# Substitutions in a minibinder against a Bifidobacterium methyltransferase

The starting design was a helical minibinder of 63 residues, modelled with its third and fourth helices against the methylated-DNA--protein-cysteine methyltransferase of Bifidobacterium. All structures and outcomes here were computed, and none was checked by experiment.

Target sequence: MQGFATYASEYGPVRVDWQDDAVVRLRIIPQADYDADGAGETTGLTDETFRELEQYFAGELRRFTVPIAFASGTPFQQAVWRALLQIPYGETRTYAQIAEAVGHPKAVRAVGSANNRNPIPFIVPCHRVVGANGNLVGYAYGVEMKRSLLQMEMRTLGQ

Starting binder: MTLEEELAQLERMHPGNPEALAKAREAYARARTEDEREFVLSDLWEALGLTEDDLEAFERANQ

Backbone model:
């Protein structure tokens, strides 16, 4: 079984795709894609996922609990995404640190490519991977959003 | 982005390395999985001295 639901948010329409009782894809989509595809059908899983997303954007949730699954991706890509899940709220890792963690310490370019292909942003925290000097490198929704998420996480930990 | 597009961009960023590009092209042709091809490109990056700080510049050129 599979489906999707799309929710309005302060960042634009948020689409949650699911398969077999797990979230498999999460996206902020353009309004035009929402107009073309419609809102889908909500389920208990999509409602809970969006509720956790709202709490996360409000700085009220530090760990997602909804079930996720990687329905696609190569073995290396999935290894990278699993390593991202180990980065604690409010912390960052470099691309080189992720490469080392997945057993391919020289594969910085491949980690960058895998990070950019993350199917479930926010829950799988690709925004927590930064360059060696803390420089923000790429993000599906722009460097300013990446900076804002990191600043929110650090500010929340200081409370 | 295709192999040849990436090689052309890398040559612009780090000219004068035709042997590294040729080796990468050969290894890429022999690769049997998507992961192996990504590792060939990562090896090329290492041979050219590129680091994670070069990822942003490279991604901008791909847009």
């Amino acid at each position: 079984m599979q489906g999707f639901a799309t929710y309005a948010s302060e960042y634009g329409p948020v689409r949650v795709d699911w398969q077999d009782d797990a979230v498999v894809r999460l996206r902020i989509i353009p309004q035009a894609d929402y107009d073309a595809d419609g809102a889908g059908e909500t389920t208990g899983l999509t409602d809970e996922t969006f509720r956790e997303l709202e709490q996360y954007f409000a700085g009220e949730l530090r760990r997602f609990t909804v079930p996720i699954a990687f329905a696609s991706g190569t073995p290396f890509q999935q290894a990278v995404w699993r390593a991202l899940l180990q980065i604690p709220y409010g912390e960052t890792r470099t691309y080189a640190q992720i490469a080392e963690a997945v057993g391919h310490p020289k594969a910085v370019r491949a980690v960058g490519s895998a990070n950019n292909r993350n199917p479930i942003p926010f829950i799988v925290p690709c925004h927590r991977v930064v360059g060696a000097n803390g420089n923000l490198v790429g993000y599906a929704y722009g460097v300013e959003m990446k900076r804002s998420l990191l600043q929110m996480e650090m500010r929340t930990l200081g409370q | 982005m295709t192999l040849e597009e990436e090689l052309a961009q890398l040559e612009r960023m780090h000219p004068g390395n035709p042997e590294a590009l040729a080796k990468a092209r050969e290894a890429y042709a022999r690769a049997r999985t998507e992961d192996e091809r990504e590792f060939v490109l990562s090896d090329l990056w290492e041979a050219l001295g590129l680091t994670e700080d070069d990822l942003e510049a490279f991604e901008r050129a791909n847009q």

Binder helix 3 ran from target Thr74 and Phe76 across Ala107 and Ala110 to Lys106. Binder Glu38, Leu41 and Trp45 gathered around target Arg109, joined by Glu6 from helix 1, while helix 4 reached target Tyr95, Ala132 and Val137. Each design was compared with its parent, the best sequence up to that point.

## Asp35Ser

Binder Asp35, in helix 3, lay against target Thr74 and Phe76, hydrogen bonding to the threonine and to the phenylalanine's backbone. With serine there, predicted affinity decreased sharply. The binder could not be placed reliably, perhaps because a short, neutral hydroxyl cannot replace the carboxylate in both bonds.

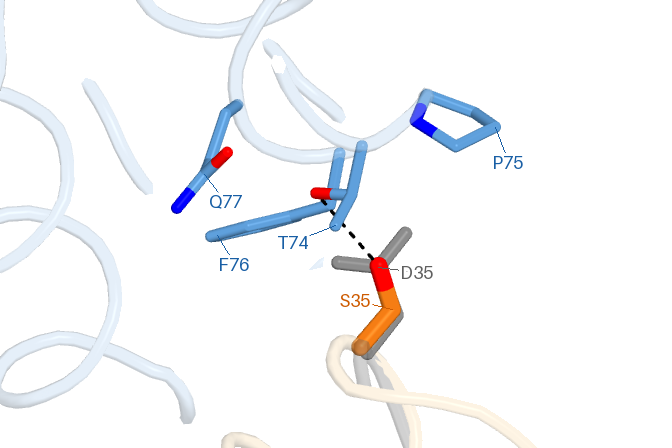
Asp35Ser, with the old side chain gray, the new one orange, and target Thr74 to Gln77 blue. Dashes in these pictures mark polar contacts in a single prediction; the text goes by what most predictions agree on, which may be fewer bonds.

## Asp35Lys

Lysine replaced the same aspartate, reversing the charge beside target Thr74. This design was predicted to bind far worse and had no dependable pose. Lysine's ammonium group cannot accept hydrogen bonds, which was probably the aspartate's job.

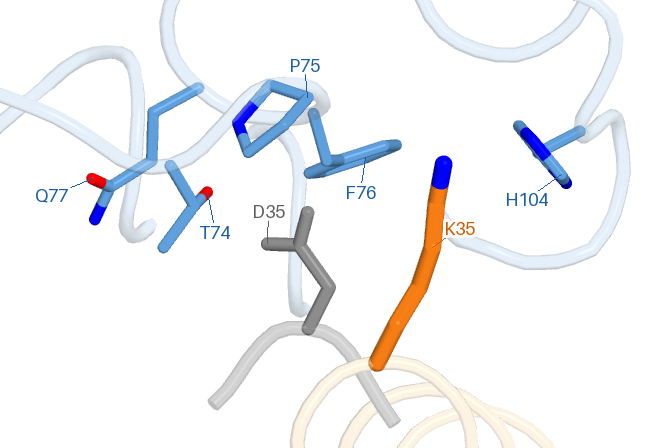
Asp35Lys beside target Thr74, Phe76 and His104.

## Glu46His + Glu56Gln

Binder Glu46 in helix 3 formed a salt bridge with target Lys106, and Glu56 in helix 4 touched target Val137. Substituting both decreased predicted affinity. The new residues kept those neighbours, and binder Asp53 gained a hydrogen bond to target Asn135, but the salt bridge disappeared. That loss is a plausible cause, though neither substitution was tested alone.

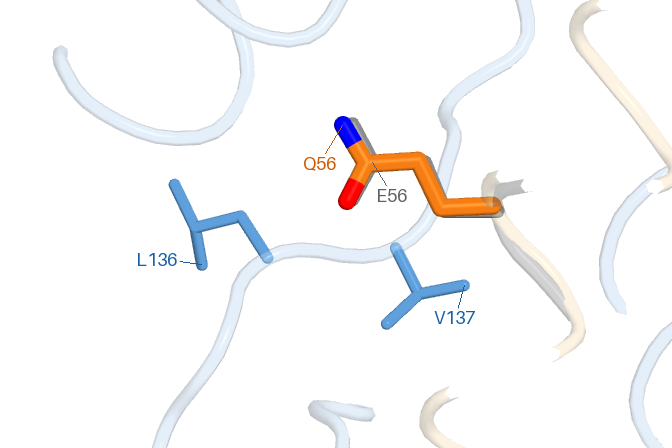
Glu56Gln with target Leu136 and Val137.

## Asp35Leu

Leucine put a hydrocarbon of similar shape where binder Asp35 had bonded to target Thr74 and Phe76. Predicted affinity fell steeply, and the docking became uncertain. Shape without polar atoms was apparently insufficient.

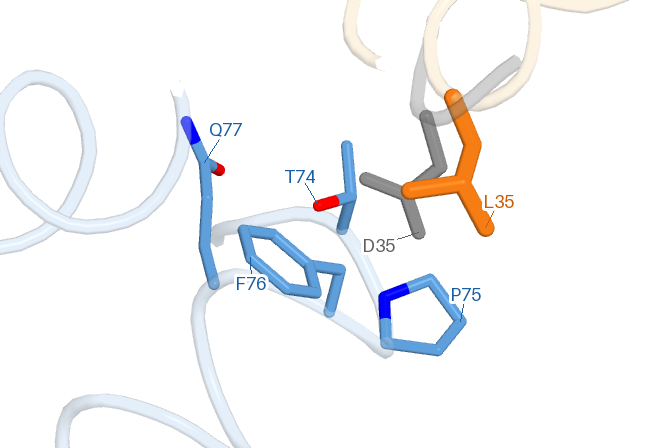
Asp35Leu near target Thr74 and Phe76.

## Leu41Trp

Binder Leu41, in helix 3, rested against target Arg109. The tryptophan design was predicted to bind much worse. Its ring still met Arg109, and binder Leu55 gained contact with target Val137, so the contacts do not explain the drop.

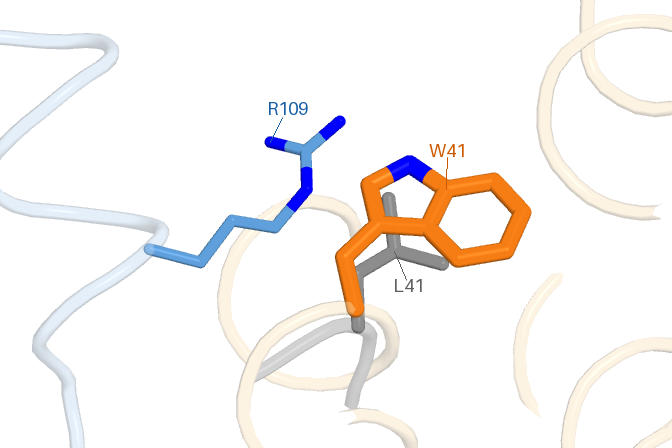
Leu41Trp beside target Arg109.

## Asp35His

Histidine brought a polar ring to binder Asp35's site against target Thr74 and Phe76. Predicted affinity decreased greatly, leaving no trustworthy pose. Although histidine can accept a hydrogen bond, the site seemed to need a compact, negatively charged acceptor.

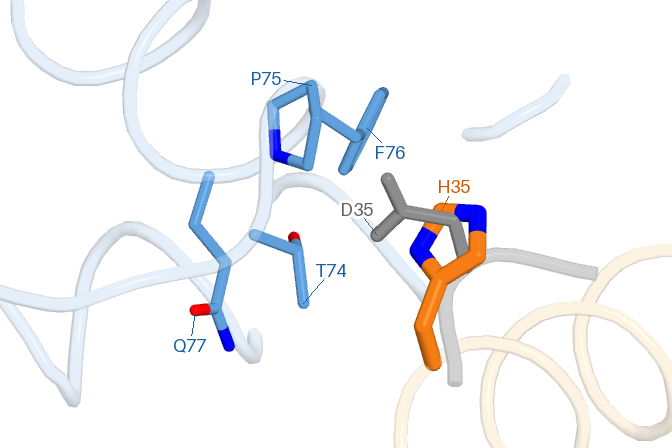
Asp35His with target Thr74 and Phe76.

## Trp45Ala

Alanine removed the indole of binder Trp45, in helix 3, which had lain against target Arg109. The design was predicted to bind far worse, and its position on the target was unresolved. A methyl group presumably could not replace the broad aromatic surface offered to the arginine.

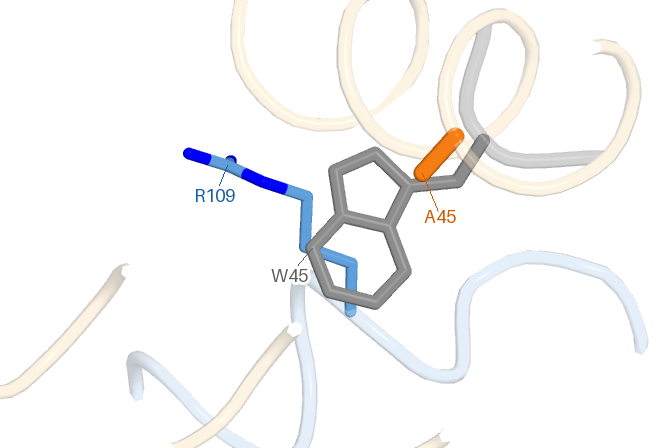
Trp45Ala next to target Arg109.

## Glu6Phe + Glu56Asn

In the parent, binder Glu6 paired with the charge of target Arg109, while Glu56 touched target Val137. Together these substitutions lowered predicted affinity. Phe6 contacted Arg109 without a salt bridge, and binder Glu46 lost its bridge to target Lys106. Asn56 stayed against Val137, now joined by binder Leu55, and hydrogen bonded to the backbone of target Leu136 and Gly138. The lost charge pairs may have outweighed these gains.

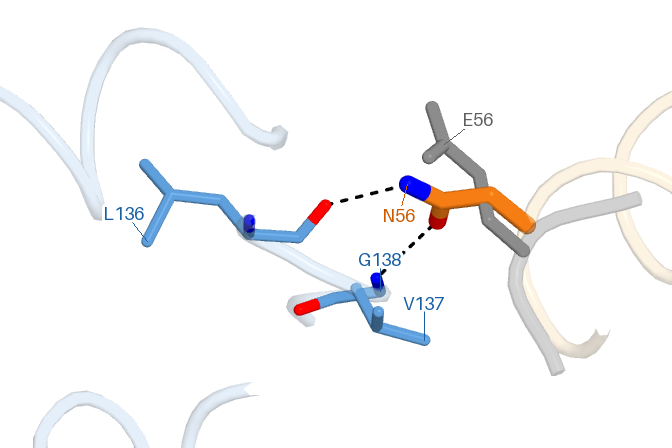
Glu56Asn with target Leu136, Val137 and Gly138.

## Asp35Leu + Glu38Ala

This pair removed two binder carboxylates: Asp35 at target Thr74 and Phe76, and Glu38, which bridged to target Arg109 and Arg117 and touched Ala110. A large decrease in predicted affinity followed, with no reliable placement. Asp35Leu had already done this alone, so the cost of Glu38Ala remained unknown.

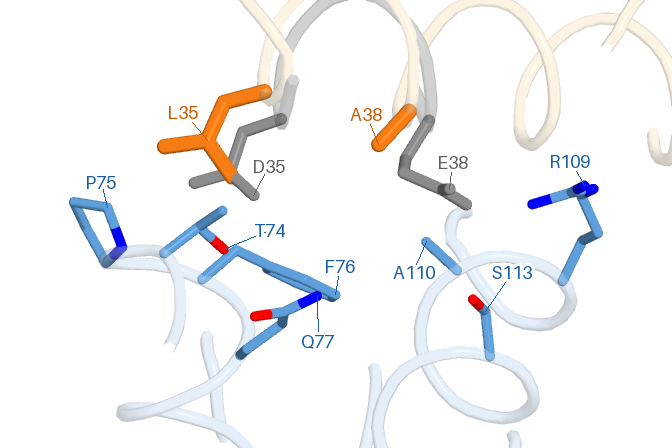
Asp35Leu + Glu38Ala laid onto the parent's pose, near target Thr74, Phe76, Arg109 and Ala110.

## Glu52Tyr

Binder Glu52, in helix 4, hydrogen bonded to the backbone of target Tyr95 and Ala96 and touched Tyr95, Gly131 and Ala132. With tyrosine, the design was predicted to bind far worse. The ring reached target Tyr95, Val108, Arg109, Gly112 and Val137, while binder Leu55 traded Tyr95 for Val137. This new packing apparently could not make up for the lost carboxylate and its backbone bonds.

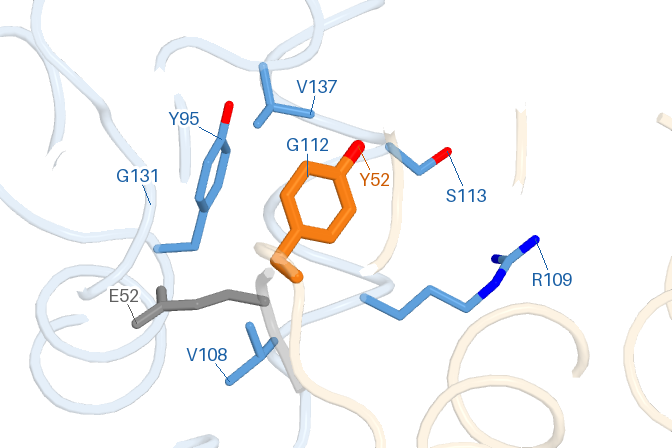
Glu52Tyr among target Tyr95, Val108, Arg109, Gly112 and Val137.

## Leu41Tyr

Tyrosine took the place of binder Leu41 against target Arg109. Predicted affinity decreased, though less than with tryptophan. Again the arginine contact survived and binder Leu55 reached target Val137. The site may accommodate aromatic bulk poorly, but the contacts did not show why.

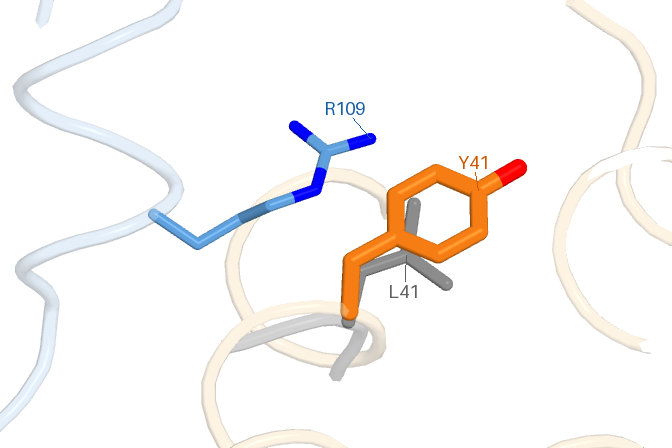
Leu41Tyr beside target Arg109.

## Glu52Phe

Phenylalanine replaced binder Glu52, the partner of the target backbone at Tyr95 and Ala96. Predicted affinity dropped heavily, and no convincing pose emerged. As with tyrosine, a large neutral ring probably suited these polar backbone groups poorly.

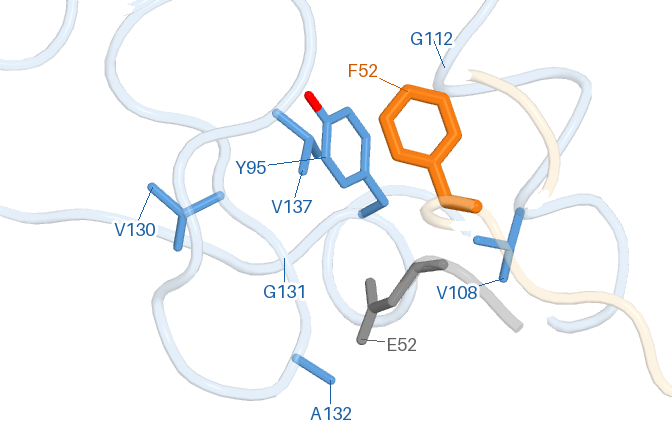
Glu52Phe near target Tyr95, Gly131 and Ala132.

## Glu34Arg + Ser42Asp

In helix 3, binder Glu34 touched target Thr74 and formed a salt bridge with Arg117, while binder Ser42 met target Ala107 and bonded to the Ala110 backbone. The double substitution was predicted to bind better and became the parent.

Asp42 nestled against target Ala107, Arg109 and Ala110, hydrogen bonded to the backbone of Val108, Arg109 and Ala110, and formed a salt bridge with Arg109. Binder Glu52 also gained contact with target Val108. Arg34 still touched Thr74 but brought a like charge near Arg117. Asp42 is the likelier source of the gain, since carboxylates suit the exposed amides at the start of a helix, but no design separated the two.

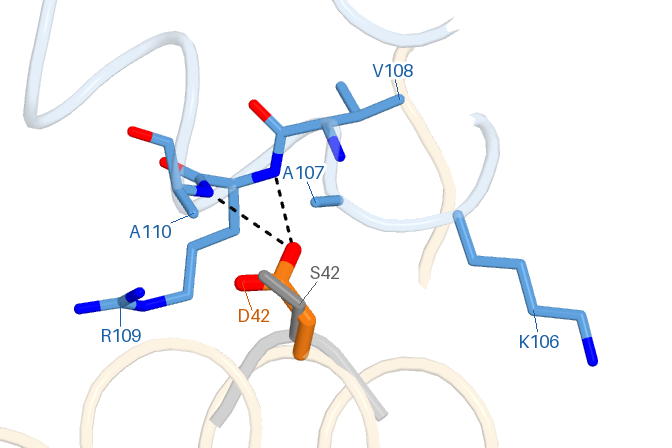
Ser42Asp with target Lys106 through Ala110.

## Leu55Met

In the new parent, binder Leu55 of helix 4 lay against target Tyr95 and Val137. Methionine increased predicted affinity and was carried forward. It kept both partners, while binder Glu52 shifted from target Val108 to Gly131 and binder Glu59 left target Val137. The flexible, unbranched chain may have fitted more comfortably, although the contacts alone do not establish that.

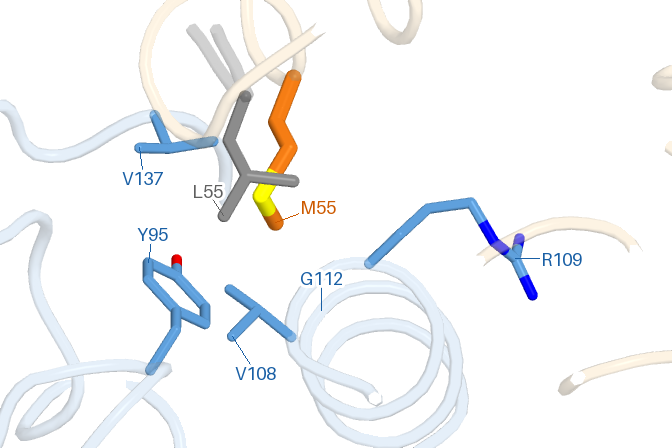
Leu55Met with target Tyr95 and Val137.

## Glu6Asp

Aspartate shortened binder Glu6, which formed a salt bridge with target Arg109. Predicted affinity was essentially unchanged, and the parent was retained. Asp6 only grazed the arginine, suggesting that this bridge was dispensable, at least with binder Glu38 and Asp42 nearby.

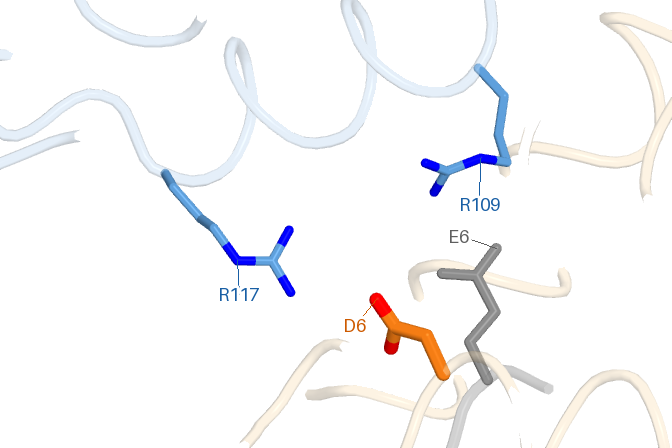
Glu6Asp with target Arg109 and Arg117.

## Trp45Tyr

Tyrosine put a smaller ring where binder Trp45 met target Arg109. The design was predicted to bind worse. Tyr45 retained that contact, but binder Met55 traded target Tyr95 for Arg109, binder Glu38 left target Ala110 and bonded to Ser113, and the binder's Met1 backbone lost its bond to target Arg117. Taken with the alanine result, this suggests that the full indole mattered.

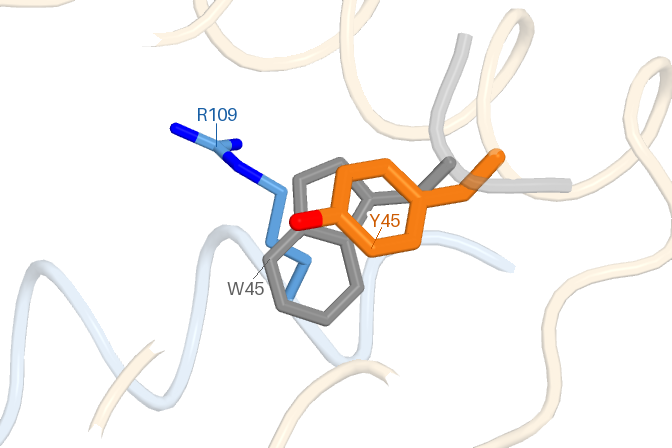
Trp45Tyr against target Arg109.

## The design with Glu34Arg + Ser42Asp + Leu55Met

The best design carried these three substitutions. It was predicted to bind far better than the start, with a confidently modelled interface.

Final binder: MTLEEELAQLERMHPGNPEALAKAREAYARARTRDEREFVLDDLWEALGLTEDDMEAFERANQ

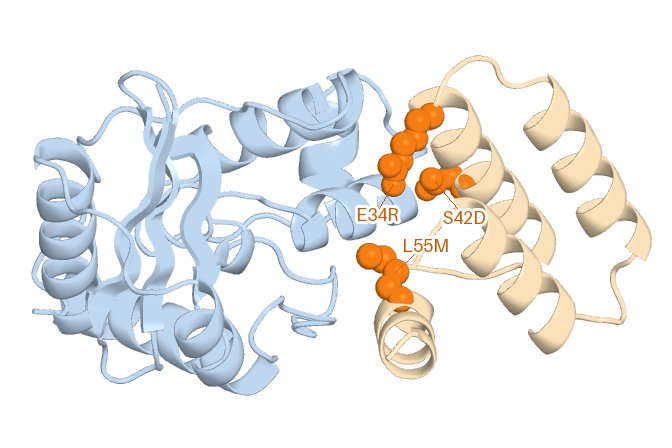
The final complex, with the target pale blue, the binder pale orange and the substituted side chains as orange spheres.

Against this target, the predictions favored binder carboxylates placed at the target's backbone: Asp35 at Phe76 and neighbouring Thr74, Glu52 in the Tyr95 and Ala132 region, and probably Asp42 at Val108 to Ala110, though it was only tested alongside Arg34. Around target Arg109, they favored binder Leu41 and Trp45, with Glu38 and Asp42 supplying opposite charge, and they preferred methionine to leucine at binder position 55, against target Tyr95 and Val137.

The final model also placed binder Phe39 against target Phe76, His104, Ala107 and Ala110, and paired binder Asp43 and Glu46 with target Lys106, but none of these was tested alone. Binder position 6 tolerated either acid. The changes the predictions argued against were replacing Asp35, shrinking Trp45, and putting aromatic rings at binder positions 41 or 52.